The target was eL33, a protein of the archaeal large ribosomal subunit. Its site was a face of beta strands, bordered by loops and a little helix. The binder was an antibody Fv, with its heavy chain (HC) and light chain (LC) each numbered sequentially. All structures and outcomes here were predictions from a structural model and were never verified by experiment.

Target sequence: MKGAVISIRRGLKRQYPNQAILVIKGVNSFNEACRLIGRKVILTLNSNKRIIGKIIRAHGKKGKVIARFRKPLPGQVIGTKVEIL

Starting binder: VH: EVQLVESGGGLVQPGGSLRLSCAASGFTPSDYNMSWVRQAPGKGLEWVSLIFDIDIILYADSVKGRFIISRDNSKNTLYLQMNSLRAEDTAVYYCARLGGGLGMGVWGQGTTVTVSS VL: DIQLTQSPSFLSASVGDRVTITCRASQGVSYAMAWYQQKPGKAPKLLIYGDKNLQSGVPSRFSGSGSGTEFKLTISSLQPEDFATYYCQQFNYERIITFGQGTRLEIK

Folding the sequences together gives this model.
């Protein structure tokens, strides 16, 4: 299952530098997104290093999800593809 | 040399259709996120559409349902099919290749679309 | 609705001046702020991406800074070729990509 990083999660007063908002191919609804909670996510950097994360919630009504990664994400990851296992 | 060249612009009546092409050279378009951006005469930049290298597609609300982004990897070409054109779609249309942080690092020179009765 | 507002909209300055252009978002943004330079009749040129990373081939007198909802482009010593219009761009999960309205920088 393929997706892309669309944003690094931020609140107005708090940053979540290890959390990202993902778009996922073929996932277009809240219910579809909810079924993915708990799934493993692999982000592959340009250096071929992998950052492992997990889908922790649905985000909005159009199939986006929030994933939590094991380490903070650099801003350059926005637009990078991910694999959902 | 990395290059993008837009074509297919022209004069069209309101309600008409037009297909823009963006020919890529020096790289494989399917390996990159690609975007269309437009600029009305004397105005600022407006994002139109984005296609990710994994074929996830996003549109600006102003064009959703009327414009269709696509690409043909055998021709190294990105397309924008524009339907139900309106006067406010009059602009120079740029094709762009995205890099890290979704910065648009490579731009074409643009093709002009004029929608008038 | 998420808006990206640049200030000033117009700036007159002399060669050698230090100039700062500010970009404010109506809500917190991702780490993907970018800055572009555009000259009349030309395509935009990327200067800064990912908030503060200098694009290859861009002079070091350009720098990006900021966090939260406020970001700045600084030109430390204006050169004649720097008189242009400048745009900020944010990436956001709702609007996807938005540009500021632009800042025209002209010779005094």
């Amino acid at each position: 299952m393929k997706g892309a990083v669309i944003s690094i999660r931020r609140g107005l007063k708090r940053q979540y530098p290890n959390q990202a908002i993902l778009v996922i191919k073929g996932v277009n609804s809240f219910n579809e997104a909810c079924r993915l909670i708990g799934r493993k996510v692999i982000l592959t950097l340009n250096s071929n290093k992998r950052i492992i994360g997990k889908i922790i919630r649905a985000h909005g009504k159009k199939g986006k999800v929030i994933a939590r990664f094991r380490k903070p994400l650099p801003g350059q990851v926005i637009g990078t593809k991910v694999e959902i296992l | 040399e990395v290059q993008l060249v837009e074509s297919g612009g022209g004069l069209v009546q309101p309600g008409g259709s037009l297909r823009l092409s963006c020919a890529a050279s020096g790289f494989t378009p399917s390996d990159y996120n690609m975007s269309w951006v437009r600029q009305a005469p004397g105005k600022g930049l407006e994002w139109v559409s984005l296609i990710f290298d994994i074929d996830i597609i996003l549109y600006a609300d102003s064009v959703k349902g009327r414009f269709i982004i696509s690409r043909d990897n055998s021709k190294n070409t990105l397309y924008l099919q524009m339907n139900s054109l309106r006067a406010e779609d009059t602009a120079v249309y740029y094709c762009a290749r995205l890099g890290g942080g979704l910065g648009m690092g490579v731009w074409g020179q643009g093709t002009t679309v004029t929608v008038s009765s | 609705d998420i808006q990206l507002t640049q200030s000033p909209s117009f700036l007159s300055a002399s060669v050698g001046d230090r100039v700062t252009i500010t970009c404010r978002a109506s809500q917190g943004v991702s780490y993907a702020m970018a800055w572009y330079q555009q000259k009349p009749g030309k395509a935009p040129k990327l200067l800064i991406y990912g908030d503060k990373n200098l694009q290859s081939g861009v002079p070091s007198r350009f720098s990006g800074s900021g966090s939260g909802t406020e970001f700045k482009l600084t030109i430390s010593s204006l050169q004649p070729e720097d008189f242009a219009t400048y745009y900020c761009q944010q990436f956001n999960y709702e609007r996807i990509i938005t540009f500021g309205q632009g800042t025209r920088l002209e010779i005094k």

The starting design served as the first baseline, and each mutant was built on the best design so far.

## Mutant 1: LC N53L

LC N53L left the binder no more or less sticky in the model. Asn53, in CDR-L2, had only grazed target Gln76. Leucine packed against it, but LC Tyr31 lost its hydrogen bond to target Gln15, perhaps cancelling the gain. The baseline stayed.

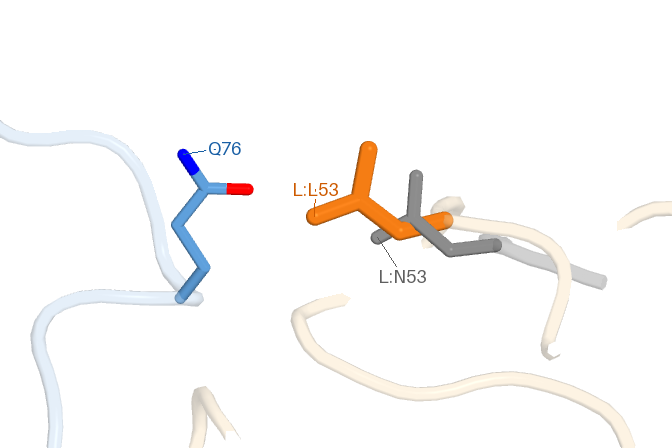
LC N53L beside target Gln76, with the old side chain gray, the new one orange and target residues blue. In every panel, a dashed line is a polar contact in that particular model; the text counts only contacts that most of the models share.

## Mutant 2: HC F52Y and LC G28D

With HC F52Y and LC G28D, the binder was expected to bind far less avidly than the baseline. Phe52, in CDR-H2, had rested on target Ala4, Ile6 and Gly79, while Gly28, in CDR-L1, had brushed target Leu12. The mutant could not be placed reliably and was dropped. A hydroxyl might suit that nonpolar patch poorly, but either substitution could have been responsible.

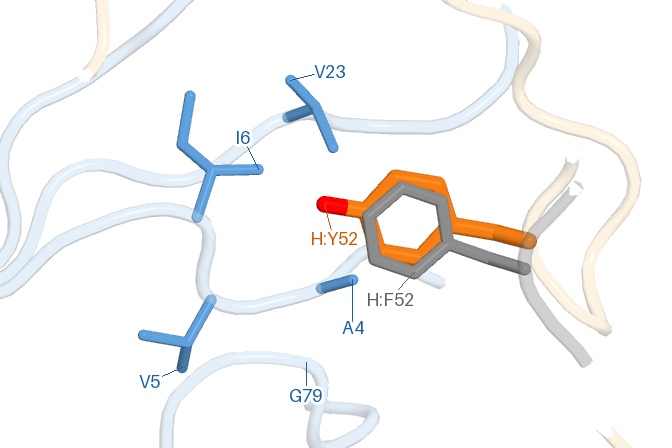
HC F52Y with target Ala4, Ile6, Val23 and Gly79.

## Mutant 3: HC L58Y and L102M

HC L58Y with L102M outperformed the baseline in prediction. Position 58, in CDR-H2, traded a faint contact with target Ile6 for one with Val23. In CDR-H3, flexible, nonpolar methionine covered target Ile78 and Gly79 as leucine had.

The gain may have been indirect. LC Tyr93 acquired a hydrogen bond to target His59 and packing on Lys64, HC Asp53 reached target Lys81, and HC Lys64 no longer sat near the like-charged target Lys62. Packing by HC Ile56 on target Ile24 and LC Tyr31 on target Gln15 was lost. Both substitutions entered the baseline.

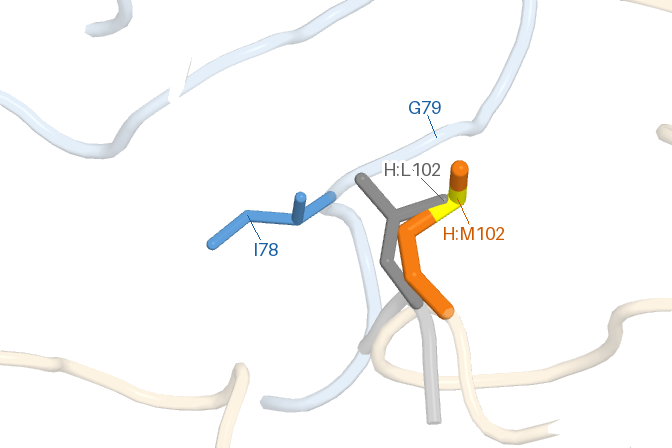
HC L102M with target Ile78 and Gly79.

## Mutant 4: HC I56V

Once HC I56V was made, the modelled grip was tighter than the baseline's. Both side chains at this CDR-H2 position packed on target Val23 and Lys25. HC Phe52 picked up packing on target Ile6, although LC Tyr49 lost its contact with target Gln76. Removing one carbon may have let the loop settle more closely. Valine was kept.

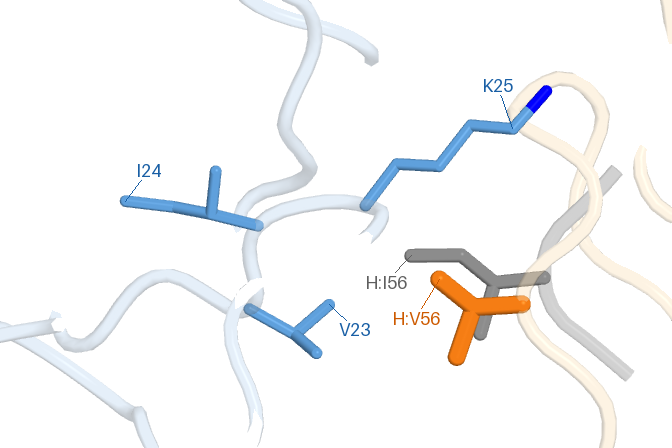
HC I56V with target Val23, Ile24 and Lys25.

## Mutant 5: HC Y58G

HC Y58G rendered the binder less sticky in the model. Tyrosine had only skimmed target Val23 and Lys64, and glycine made no lasting contact. Beyond that, HC Phe52 lost target Ile6, and LC Tyr93 lost target Ser7 and Ile21. This suggested that the ring supported neighboring binder residues. Tyr58 stayed.

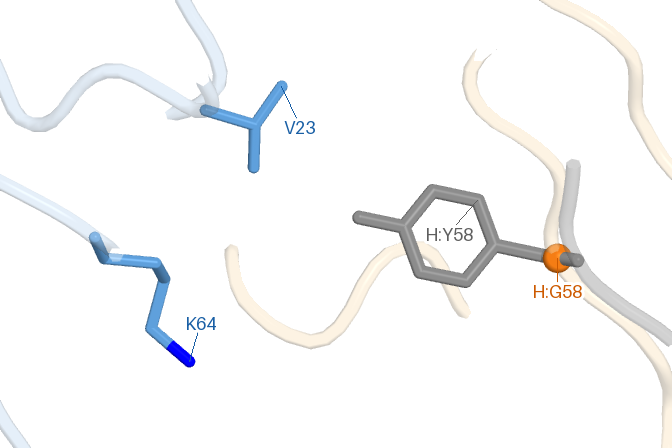
HC Y58G with target Val23 and Lys64.

## Mutant 6: HC G101N and LC F91Y

The binder with HC G101N and LC F91Y was predicted to bind far less avidly than the baseline. Gly101, in CDR-H3, had lightly touched target Gln76 and Ile78, whereas asparagine hydrogen-bonded to the backbone of target Gly75. In CDR-L3, Tyr91 kept phenylalanine's packing on target Ile6 and Ile78 and added a hydrogen bond to the Ile6 backbone. LC Tyr31 also gained packing on Ile78. These added contacts did not explain the decline, though burying polar groups can cost more than their bonds repay. The pair was discarded.

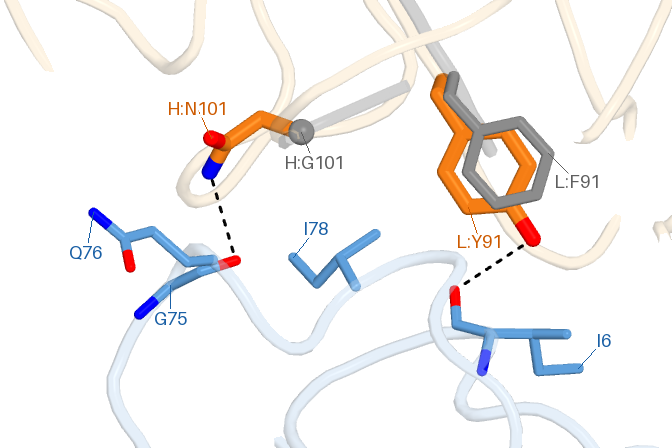
LC F91Y and HC G101N with target Ile6, Gly75, Gln76 and Ile78.

## Mutant 7: HC V56I and LC S30D

HC V56I with LC S30D underperformed the baseline in prediction. Ser30, in CDR-L1, had grazed target Arg10, Gln15 and Ile78, and aspartate hydrogen-bonded to the Arg10 backbone. Isoleucine kept valine's contacts with target Val23 and Lys25, but HC Phe52 lost target Ile6. That mirrored mutant 4 and pointed to isoleucine, leaving aspartate's own effect unknown. Neither was kept.

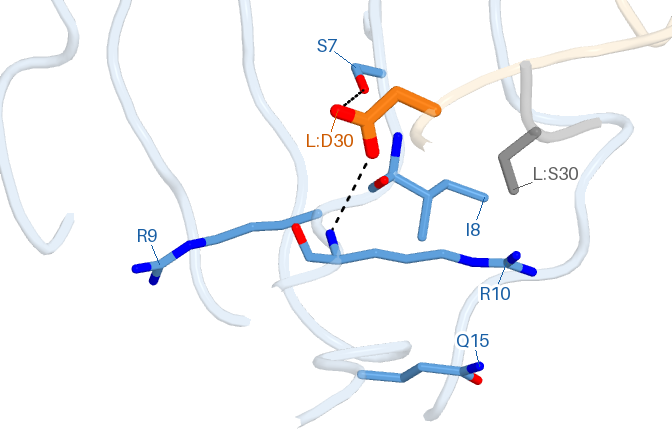
LC S30D with target Ser7, Ile8, Arg9, Arg10 and Gln15.

## Mutant 8: HC Y58H

After HC Y58H, the computed grip was far looser than the baseline's. Tyrosine's light contacts with target Val23 and Lys64 gave way to a mutant with no dependable binding pose. The smaller, more polar ring may have failed to provide the same support, though this did not explain why it fared worse than glycine. The baseline was unchanged.

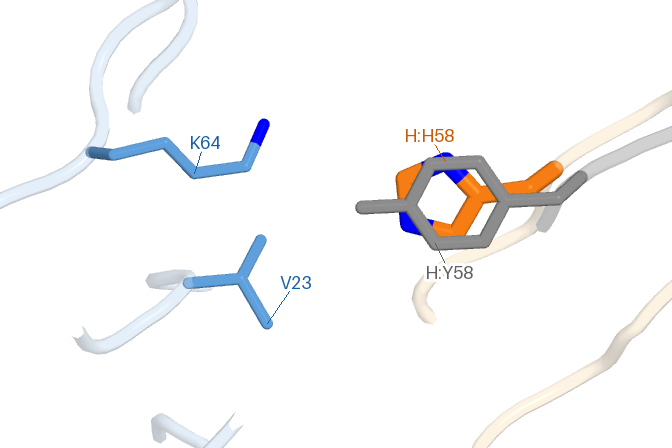
HC Y58H with target Val23 and Lys64.

## Mutant 9: HC F52N and V56D

HC F52N and V56D made the binder far less sticky in the model. Phe52 had packed on target Ala4 and Ile6, and Val56 on target Val23 and Lys25. No trustworthy pose emerged. Two polar side chains probably matched this largely nonpolar surface poorly, despite the lysine available to aspartate. Both were dropped.

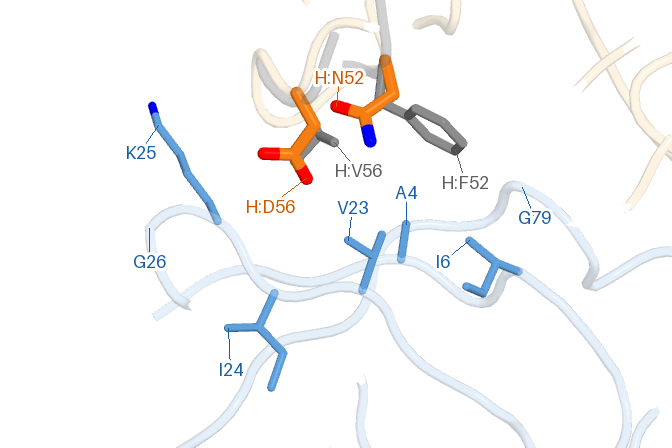
HC F52N and V56D, laid onto the baseline's pose, with target Ala4, Ile6, Val23 and Lys25.

## Mutant 10: HC D53S and LC Y93D

With HC D53S and LC Y93D, the binder was expected to bind more avidly than the baseline. Ser53, in CDR-H2, packed on target Lys81 as aspartate had. Tyr93, in CDR-L3, had packed on target Ile6, Ser7, Ile21 and Lys64 and hydrogen-bonded to His59. Asp93 retained the Ile6 packing and formed a backbone hydrogen bond with Lys64. An acid might suit this basic neighborhood, but no salt bridge appeared and neither substitution was tested alone. Both were carried forward.

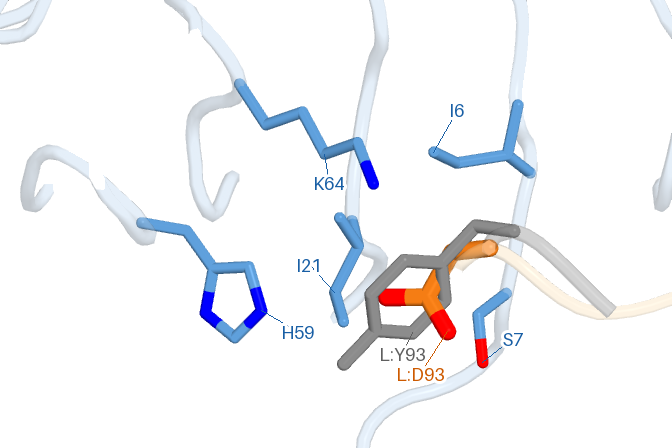
LC Y93D with target Ile6, Ser7, Ile21, His59 and Lys64.

## Mutant 11: LC S30T and F91Y

LC S30T with F91Y fell far short of the baseline in prediction. Serine had brushed target Arg10 and Ile78, and threonine brushed only Arg10. Tyr91 again preserved the packing on target Ile6 and Ile78 and bonded to the Ile6 backbone. LC Val29 gained packing on target Arg10, while HC Ser53 lost target Lys81. The contacts hardly accounted for so large a drop, but its recurrence cast suspicion on Tyr91. The baseline stayed.

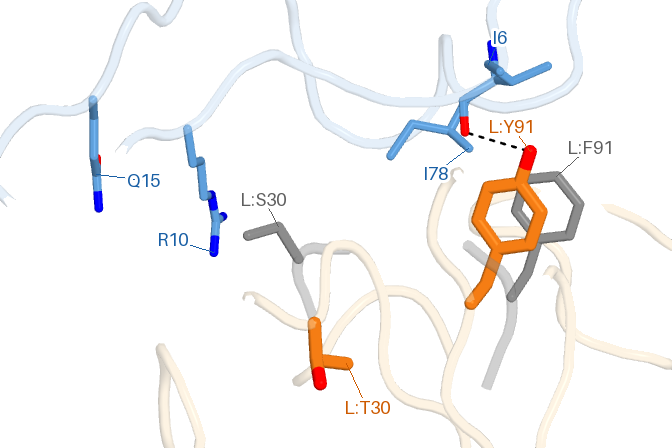
LC F91Y and S30T with target Ile6, Arg10, Gln15 and Ile78.

## Mutant 12: LC A32V

Once LC A32V was made, the binder was predicted to grip more tightly than the baseline. Ala32, in CDR-L1, had no persistent target contact by this stage. Valine reached target Ile78, plausibly filling a small hydrophobic gap and outweighing the loss of HC Ser53's packing on target Lys81. This mutant became the baseline.

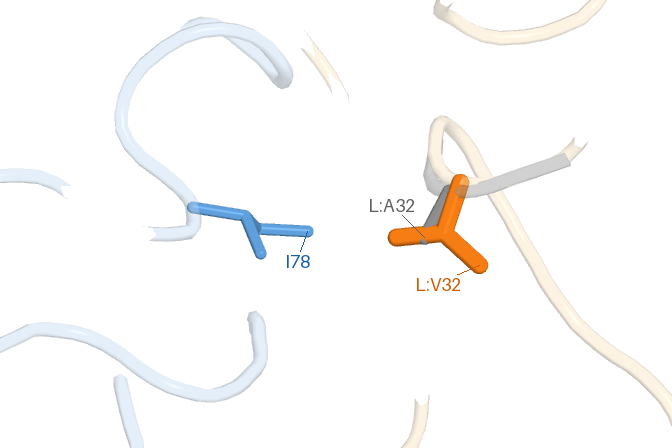
LC A32V with target Ile78.

## Mutant 13: HC G100L and LC V29I

HC G100L and LC V29I left the modelled stickiness about the same. Neither original residue had steadily touched the target. Leu100, in CDR-H3, just reached target Asn46 and Gln76, and Ile29, in CDR-L1, grazed target Arg10. Nonpolar bulk at these polar edges apparently offered little, and neither was retained.

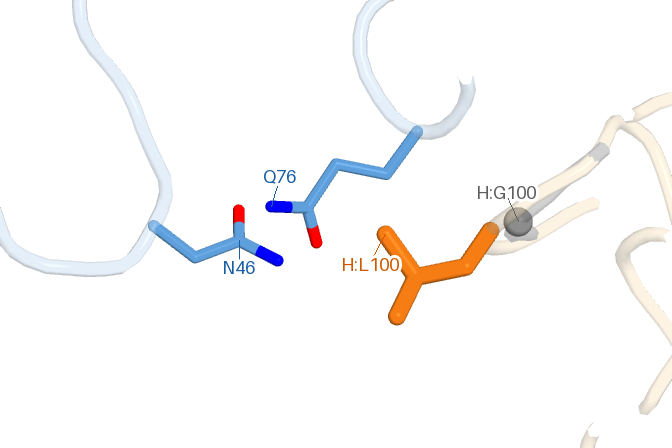
HC G100L with target Asn46 and Gln76.

## Mutant 14: HC N33S

The binder with HC N33S was expected to bind far less avidly than the baseline. Asn33, in CDR-H1, had hydrogen-bonded to the backbone of target Gly79. Serine made only glancing contact, probably because it was too short to keep the bond. Asparagine stayed.

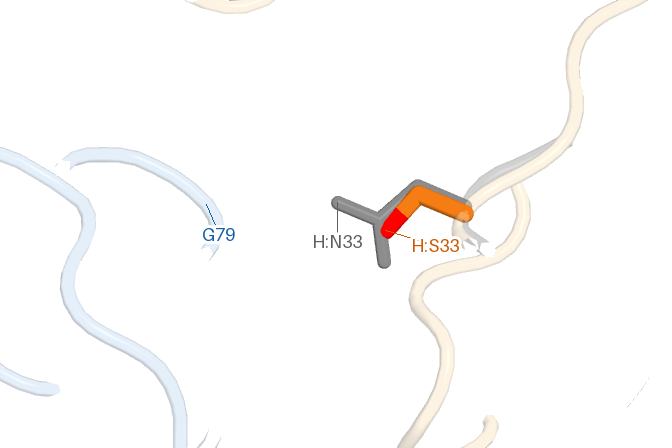
HC N33S with target Gly79.

## Mutant 15: HC F52L and LC F91Y

HC F52L with LC F91Y performed far below the baseline in prediction. Phe52's packing on target Ala4 and Ile6 dwindled to leucine's faint contacts with Ala4 and Val23. Tyr91 still packed on target Ile6 and Ile78, this time without a hydrogen bond. Losing the flat ring and adding a hydroxyl could both have contributed. Neither was kept.

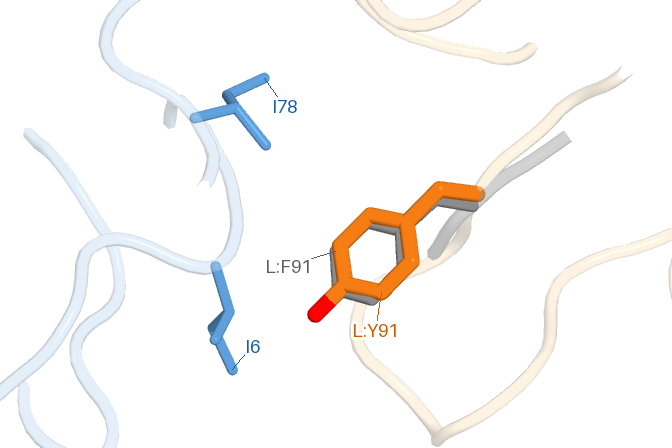
LC F91Y with target Ile6 and Ile78.

## The final design

Mutant 12 was the best overall, with a confidently modelled interface and a predicted performance far above the start. It carried HC D53S, I56V, L58Y and L102M, and LC A32V and Y93D.

Final binder: VH: EVQLVESGGGLVQPGGSLRLSCAASGFTPSDYNMSWVRQAPGKGLEWVSLIFSIDVIYYADSVKGRFIISRDNSKNTLYLQMNSLRAEDTAVYYCARLGGGMGMGVWGQGTTVTVSS VL: DIQLTQSPSFLSASVGDRVTITCRASQGVSYVMAWYQQKPGKAPKLLIYGDKNLQSGVPSRFSGSGSGTEFKLTISSLQPEDFATYYCQQFNDERIITFGQGTRLEIK

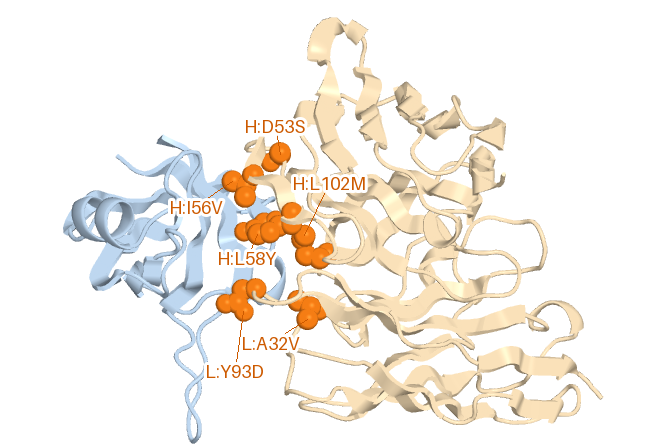
The final complex, with the target pale blue, the binder pale orange and side chains that differ from the start as orange spheres.

## What the predictions favored

The predictions favored close nonpolar packing around target Ile6 and Ile78. HC Phe52 covered Ala4 and Ile6, LC Phe91 bridged the two isoleucines, and LC Tyr31 and Val32 lay against Ile78. Alongside them, HC Ile54 packed on target Lys2, Gly3, Ala4 and Lys81. HC position 56 preferred compact valine against target Val23, and HC position 58 preferred tyrosine to glycine or histidine, despite little direct contact.

The clearest polar requirement was HC Asn33, bonded to the target Gly79 backbone. Acids were accommodated beside lysines: HC Asp55 formed a salt bridge with target Lys25, and LC Asp93 made a backbone hydrogen bond with target Lys64.

The predictions argued against shortening HC Asn33 and against replacing HC Phe52 or LC Phe91, even with tyrosine. Every mutant altering either phenylalanine fared far worse, although each also carried a second substitution. Extra hydrogen bonds or bulk at the rim did not reliably help.